Side-chain swaps in a minibinder against 6-carboxy-5,6,7,8-tetrahydropterin synthase

The target was bacterial 6-carboxy-5,6,7,8-tetrahydropterin synthase.

Target sequence: MPRTATIDLFKESMKFSAGHFTIFSATERENLHGHNFTLRVRITGVVDDNGMLFDYRATKRRLIALCAAWNETLLLPERSPHLRLDTSDPAEVRARFGDELLRFLPRDVTLLPVVNVTLEELSRLIGERLAVDPEVGGDPTILAMVVEVASGPGQRIAWRWSRAGEGP

Starting binder: GDPKIKWENPEYAEDEESRKAIEKIVKRLLRNMKLSGRKAKSIRVRLVSDDKEKGEREWLIDITEEKGGPTELYIILDV

A model of the two together, with the target as the first chain:
Amino acid sequence: MPRTATIDLFKESMKFSAGHFTIFSATERENLHGHNFTLRVRITGVVDDNGMLFDYRATKRRLIALCAAWNETLLLPERSPHLRLDTSDPAEVRARFGDELLRFLPRDVTLLPVVNVTLEELSRLIGERLAVDPEVGGDPTILAMVVEVASGPGQRIAWRWSRAGEGP
Amino acid sequence: GDPKIKWENPEYAEDEESRKAIEKIVKRLLRNMKLSGRKAKSIRVRLVSDDKEKGEREWLIDITEEKGGPTELYIILDV
């Protein structure tokens, strides 16, 4: 059996302070608020004949850059059927929830291709991006990964991916 | 229709507070999946750790989707 090892990517810089609100229905959502989110990614792969895993330092740098891009922004869900987004005017992002209209400067907003801005959707989004990345999921020596997003003490959500047939 | 939750630790499923929290999370997950065009095939929940020193329980919600690999969620609830 090939040797395997797991790299645990968990750095102080893998964090982002961001605003959001959860949408529960066409008529109910949270008030806008924020969290100090943290990101932790564990990747399991085959150790090569030289005793090395894949080059995870590039992956770490990209995860840090992702956190930096989301930091100090409001995260809005592009795929919610309850939040209509209008970016036709480049000077503002307009978000309509029922009869409510929210307006933001584009620099203050990050639009995400998710149905809701929740820990489970954020961990899935990051995980799916890694799964299709040529240097991660596209690398046949990588067998599994766990993407964990937390919004503070006491609550963490992890998304698991494994190469077909590899199971946890 | 949505699959039923299979509780793999039935003695812990009687913890009403954890059960209600997990059922609420599963309901939200299933709704978000449907909105994304994904469909759950099975849902299993088990207690994977009970750290009494930290007052933390870690629950695994294992949702198998019709497409793609297994989706697993780890939820840590304060006790």

Every structure and outcome here reflects a model's prediction of the interface, not a measurement at the bench.

1. The first swap was R38Y. In a binder loop, R38 formed a salt bridge with target E121 while lying near the similarly charged target R124. The variant ranked lower than the starting design, which remained the incumbent. It could not be placed reliably on the target, suggesting that the salt bridge was worth more than relief from the repulsion.

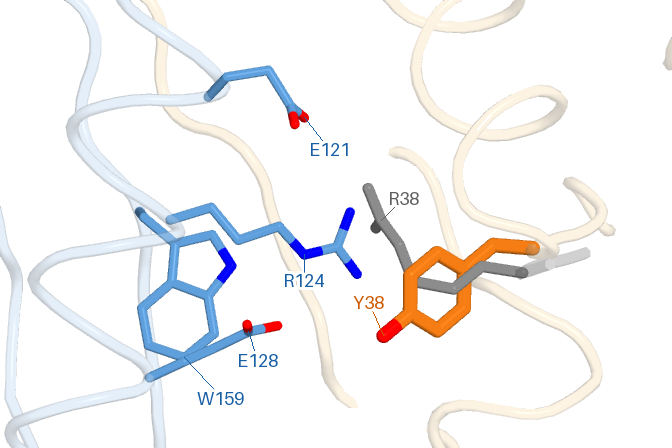
R38Y with target E121, R124, E128 and W159, the old side chain in gray, the new in orange and target residues in blue. The close-ups each come from a single predicted structure, whose polar contacts are dashed; only those that persist from model to model count as bonds in the text.

2. R31L replaced an arginine in binder helix 2 that hydrogen-bonded to target H82. This variant ranked far higher and became the incumbent. L31 rested against target F24, whose aromatic ring probably suited a compact hydrophobic neighbor. Binder E56 and E58 gained salt bridges to target R156 and R160, respectively, while binder E72 lost its bridge to R160. Binder I76 added a backbone hydrogen bond with target R156.

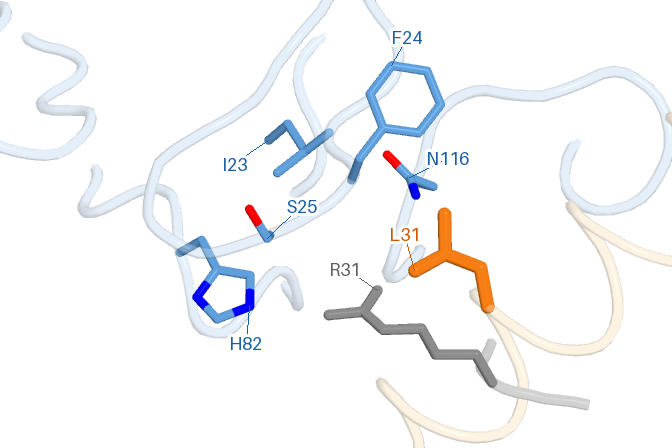
R31L with target I23, F24, S25, H82 and N116.

3. L73I and I75K were made together in binder strand 3, where L73 contacted target E120 and I157, and I75 also met I157. The pair ranked far lower and was dropped. No dependable pose emerged. A charged lysine beside hydrophobic target I157 was a plausible cause, but the effects of the two swaps could not be separated.

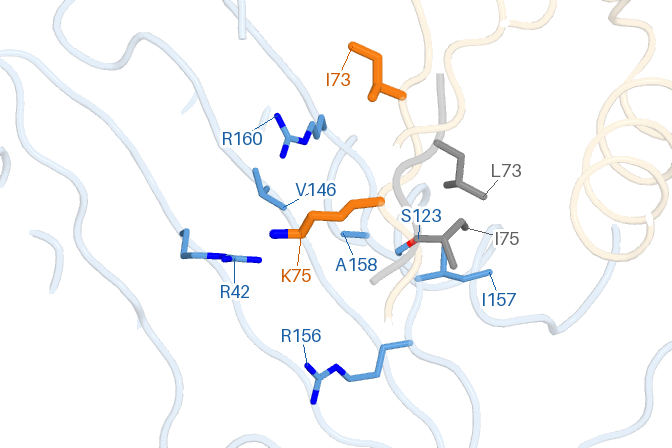
L73I and I75K with target residues including R156, I157, A158 and R160.

4. K24Y changed a lysine in binder helix 2 that had no consistent target contact. It ranked lower, so the incumbent stayed. Y24 only grazed target F24, and binder L77 lost its packing against target Q155. The glancing aromatic contact apparently offered too little in return.

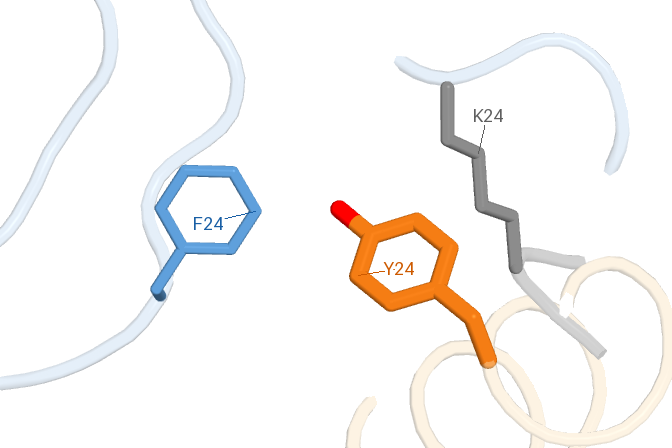
K24Y with target F24.

5. This variant combined I25A and G69Y. In binder helix 2, I25 brushed target E120, Q155 and I157, while G69, in a loop, had no regular partner on the target. The combination ranked higher, and both swaps joined R31L in the incumbent. A25 kept only a light touch on target E120, and Y69 made no lasting contact. Binder Y74 gained packing against target A158, as did binder I75 against target Q155. A smaller residue 25 may have let strand 3 settle closer, though neither swap was tested alone.

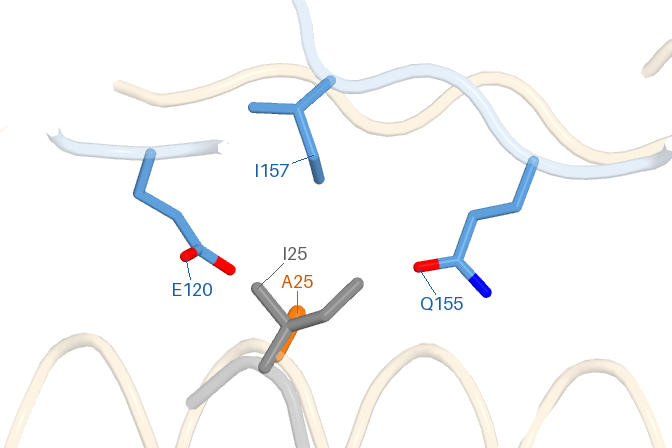
I25A with target E120, Q155 and I157.

6. L31R restored arginine in place of the binder leucine lying against target F24. The reversion ranked far lower and was discarded. R31 hardly reached F24, and the binder moved, losing the links from its N32, E58 and L73 to target T118, R160 and E120, respectively. This supported the idea that leucine helped hold the whole binder in position.

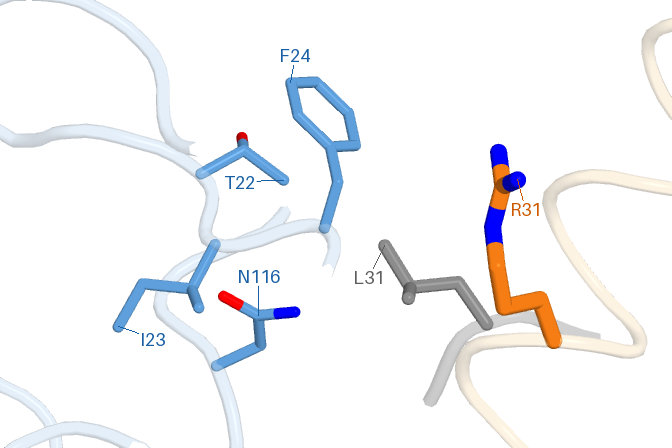
L31R with target T22, I23, F24 and N116.

7. E11D shortened an acidic side chain in binder helix 1 that did not consistently engage the target. The rank was essentially unchanged, and the incumbent was kept. D11 found no partner either, as expected of a conservative swap away from the interface.

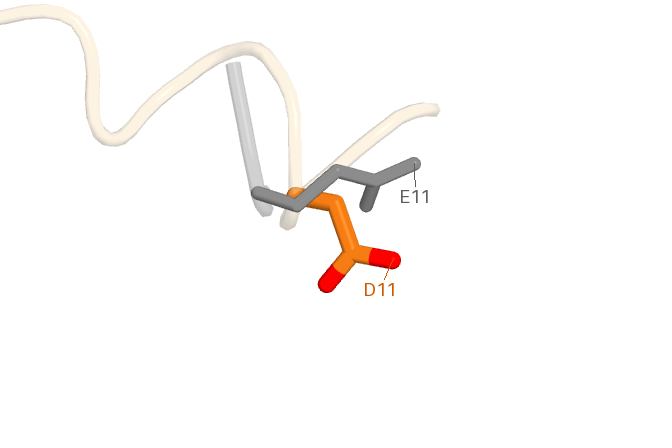
E11D, with no target residue near enough to draw.

8. E58W replaced the glutamate in binder strand 2 that paired with target R160. The variant ranked about level with the incumbent and was not adopted. W58 lay against target R42 and V146, and binder E72 took over the salt bridge to R160. Binder L35 and Y74 gained packing against target V115 and V146, respectively. These gains probably offset the lost pairing.

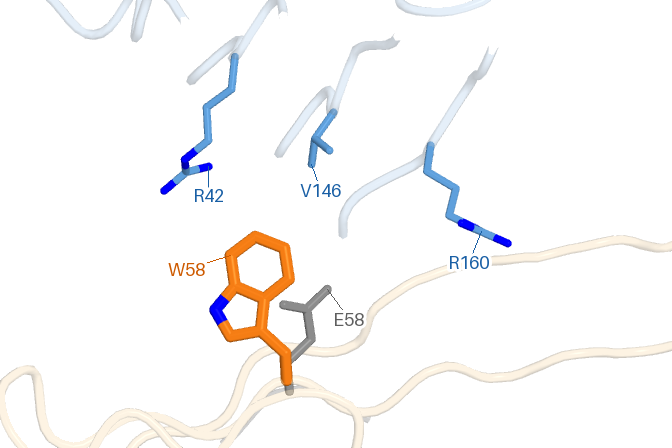
E58W with target R42, V146 and R160.

9. L73W enlarged the binder strand 3 residue that sat against target E120 and I157. It ranked far lower, leaving the incumbent in place. W73 kept both partners and also reached target R124 and W159, but the binder shifted. Its L31 left target F24, and its E56 and E58 salt bridges broke. The bulky ring seemed to win local contacts at the expense of the wider fit.

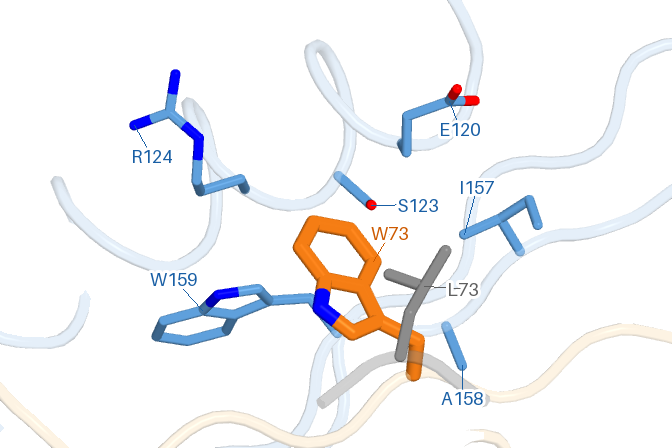
L73W with target residues including E120, R124, I157 and W159.

10. N32P altered binder helix 2, where N32 leaned on target V115 and hydrogen-bonded to target N116 and T118. Ranking far lower, the variant was set aside. The prediction gave it no convincing placement. Proline lacks the side-chain amide for those bonds and tends to disrupt helices, and either could have contributed.

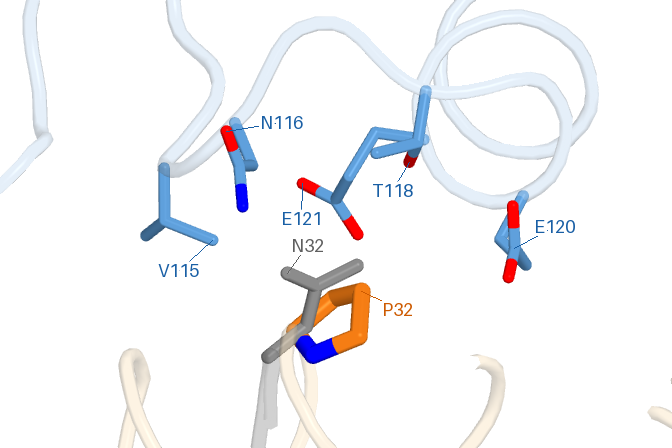
N32P with target V115, N116, T118, E120 and E121.

11. E56D kept the charge but shortened the binder strand 2 side chain that bridged to target R156. The result ranked far lower and was not retained. D56 had no stable target contact, although binder L35 gained one with target V115. Aspartate was probably too short to sustain the salt bridge.

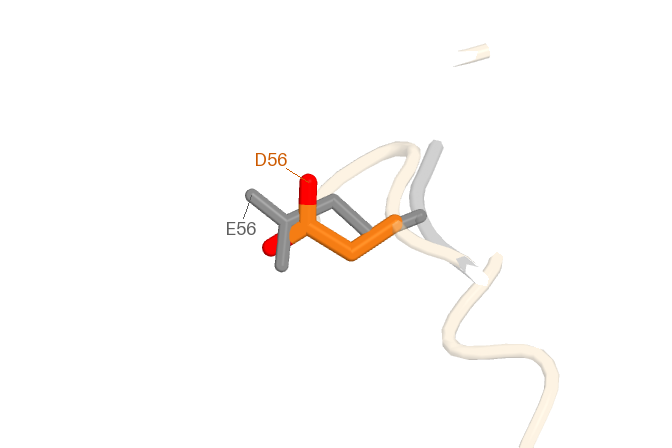
E56D, with the old binder laid onto the new pose and no target residue near enough to draw.

12. K24Y and L31R were combined in binder helix 2, where K24 had no persistent partner and L31 contacted target F24. The incumbent held, as this variant ranked far lower. Y24 skimmed F24, while R31 packed against it and hydrogen-bonded to its backbone. The pose nevertheless changed, and binder E56 and E58 lost their salt bridges. Since L31R alone had also ranked far lower, arginine was likely enough to explain the drop.

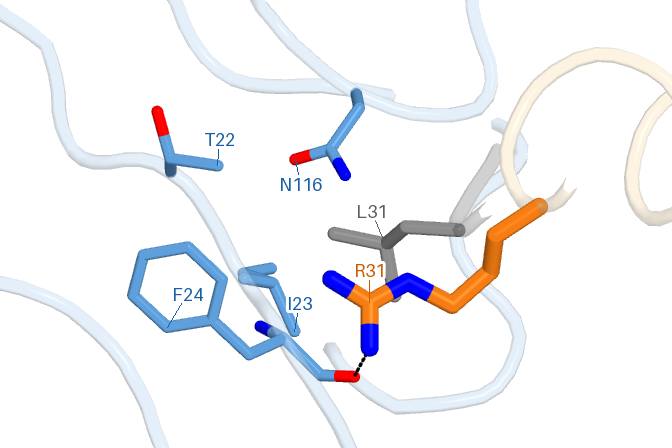
The L31R swap of this pair, with target T22, I23, F24 and N116.

13. E56I put a branched hydrophobic residue in place of the binder glutamate paired with target R156. It ranked lower and was dropped. I56 made no sustained contact, and the repositioned binder lost the bridge from its E58 to target R160 while gaining one from its R38 to target E121. Losing the R156 pairing again seemed costly, though the contacts did not clearly explain why isoleucine cost less than aspartate.

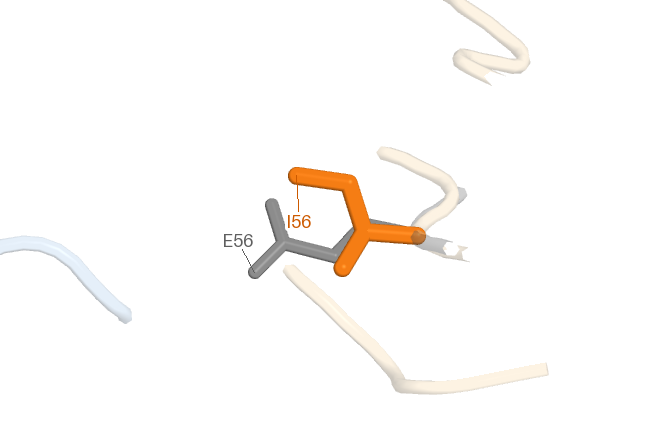
E56I, with the old binder overlaid on the new pose and no target residue within drawing range.

14. N32H exchanged the binder asparagine that contacted target V115, N116 and T118 for histidine. This variant ranked far lower, and N32 stayed. No trustworthy pose was found. Histidine can form hydrogen bonds, but its larger ring probably could not match the amide's geometry against this target loop.

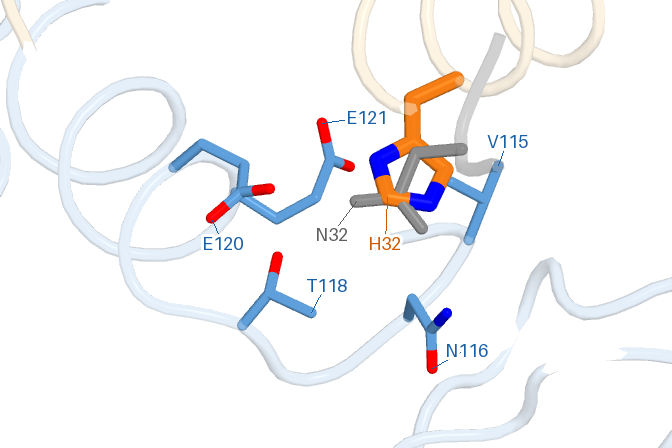
N32H with target V115, N116, T118, E120 and E121.

15. I75T placed a smaller, polar residue in binder strand 3, where I75 nestled against target Q155 and I157. The swap ranked far lower and was discarded. T75 held neither contact, the binder slid to another position, and its E56 and E58 salt bridges disappeared. Together with the earlier variant containing I75K, this suggested a need for hydrophobic bulk here.

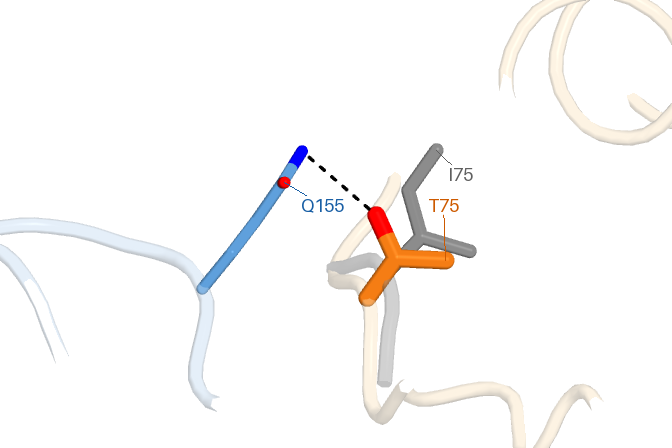
I75T with target Q155, the old binder laid onto the new pose.

16. N32L substituted a similarly sized nonpolar side chain for the binder amide that touched target V115 and bonded to target N116 and T118. It ranked far lower than the incumbent, which was kept. As with proline and histidine, the placement was uncertain. Asparagine's particular hydrogen bonds were the likeliest thing all three lacked.

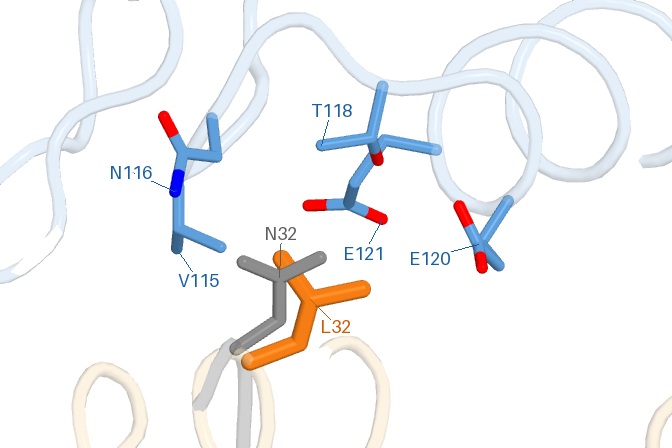
N32L with target V115, N116, T118, E120 and E121.

17. L73A trimmed the binder strand 3 leucine that contacted target E120 and I157. The variant ranked higher and became the incumbent. A73 made only slight contact with target A158, so added packing did not explain the gain. Given the tryptophan result, a small side chain may have let the binder strand lie more comfortably along the target strand.

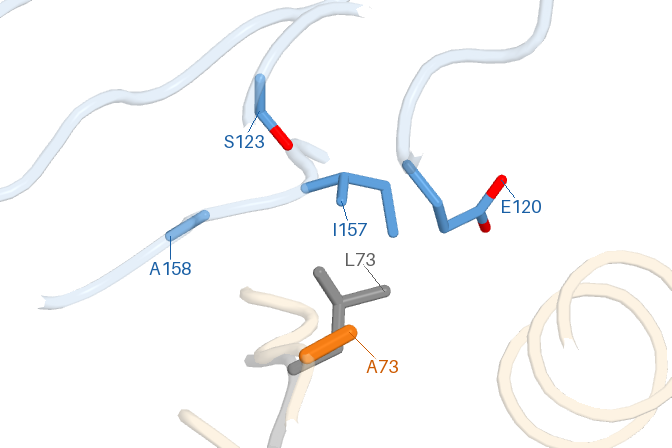
L73A with target E120, S123, I157 and A158.

The best design overall carried I25A, R31L, G69Y and L73A. It ranked far higher than the start, and its interface was predicted with confidence.

Final binder: GDPKIKWENPEYAEDEESRKAIEKAVKRLLLNMKLSGRKAKSIRVRLVSDDKEKGEREWLIDITEEKGYPTEAYIILDV

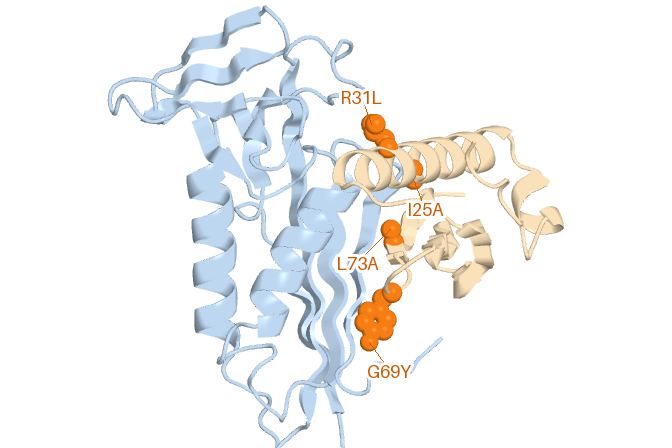
The final complex, with the target in pale blue, the binder in pale orange and side chains that differ from the start as orange spheres.

On binder helix 2, the predictions favored leucine at 31 against target F24 and asparagine at 32 for hydrogen bonds to target N116 and T118. Binder R28 also paired with target E120, though it was never varied. On strand 2, position 56 appeared to need both the charge and the reach of glutamate to meet target R156, whereas 58 tolerated tryptophan.

Binder strand 3 joined the target through backbone hydrogen bonds from Y74, I76 and D78 to target A158, R156 and G154, respectively. Here the predictions favored a small residue at 73 and hydrophobic isoleucine at 75, facing target I157. Elsewhere in the binder, A25 and Y69 were supported only as a pair.

The predictions disfavored arginine at binder position 31, every replacement tried at 32 and 56, tryptophan at 73, polar residues at 75, and tyrosine at 24 or 38. Extra local contacts did not raise the rank when they came with a shift of the whole binder.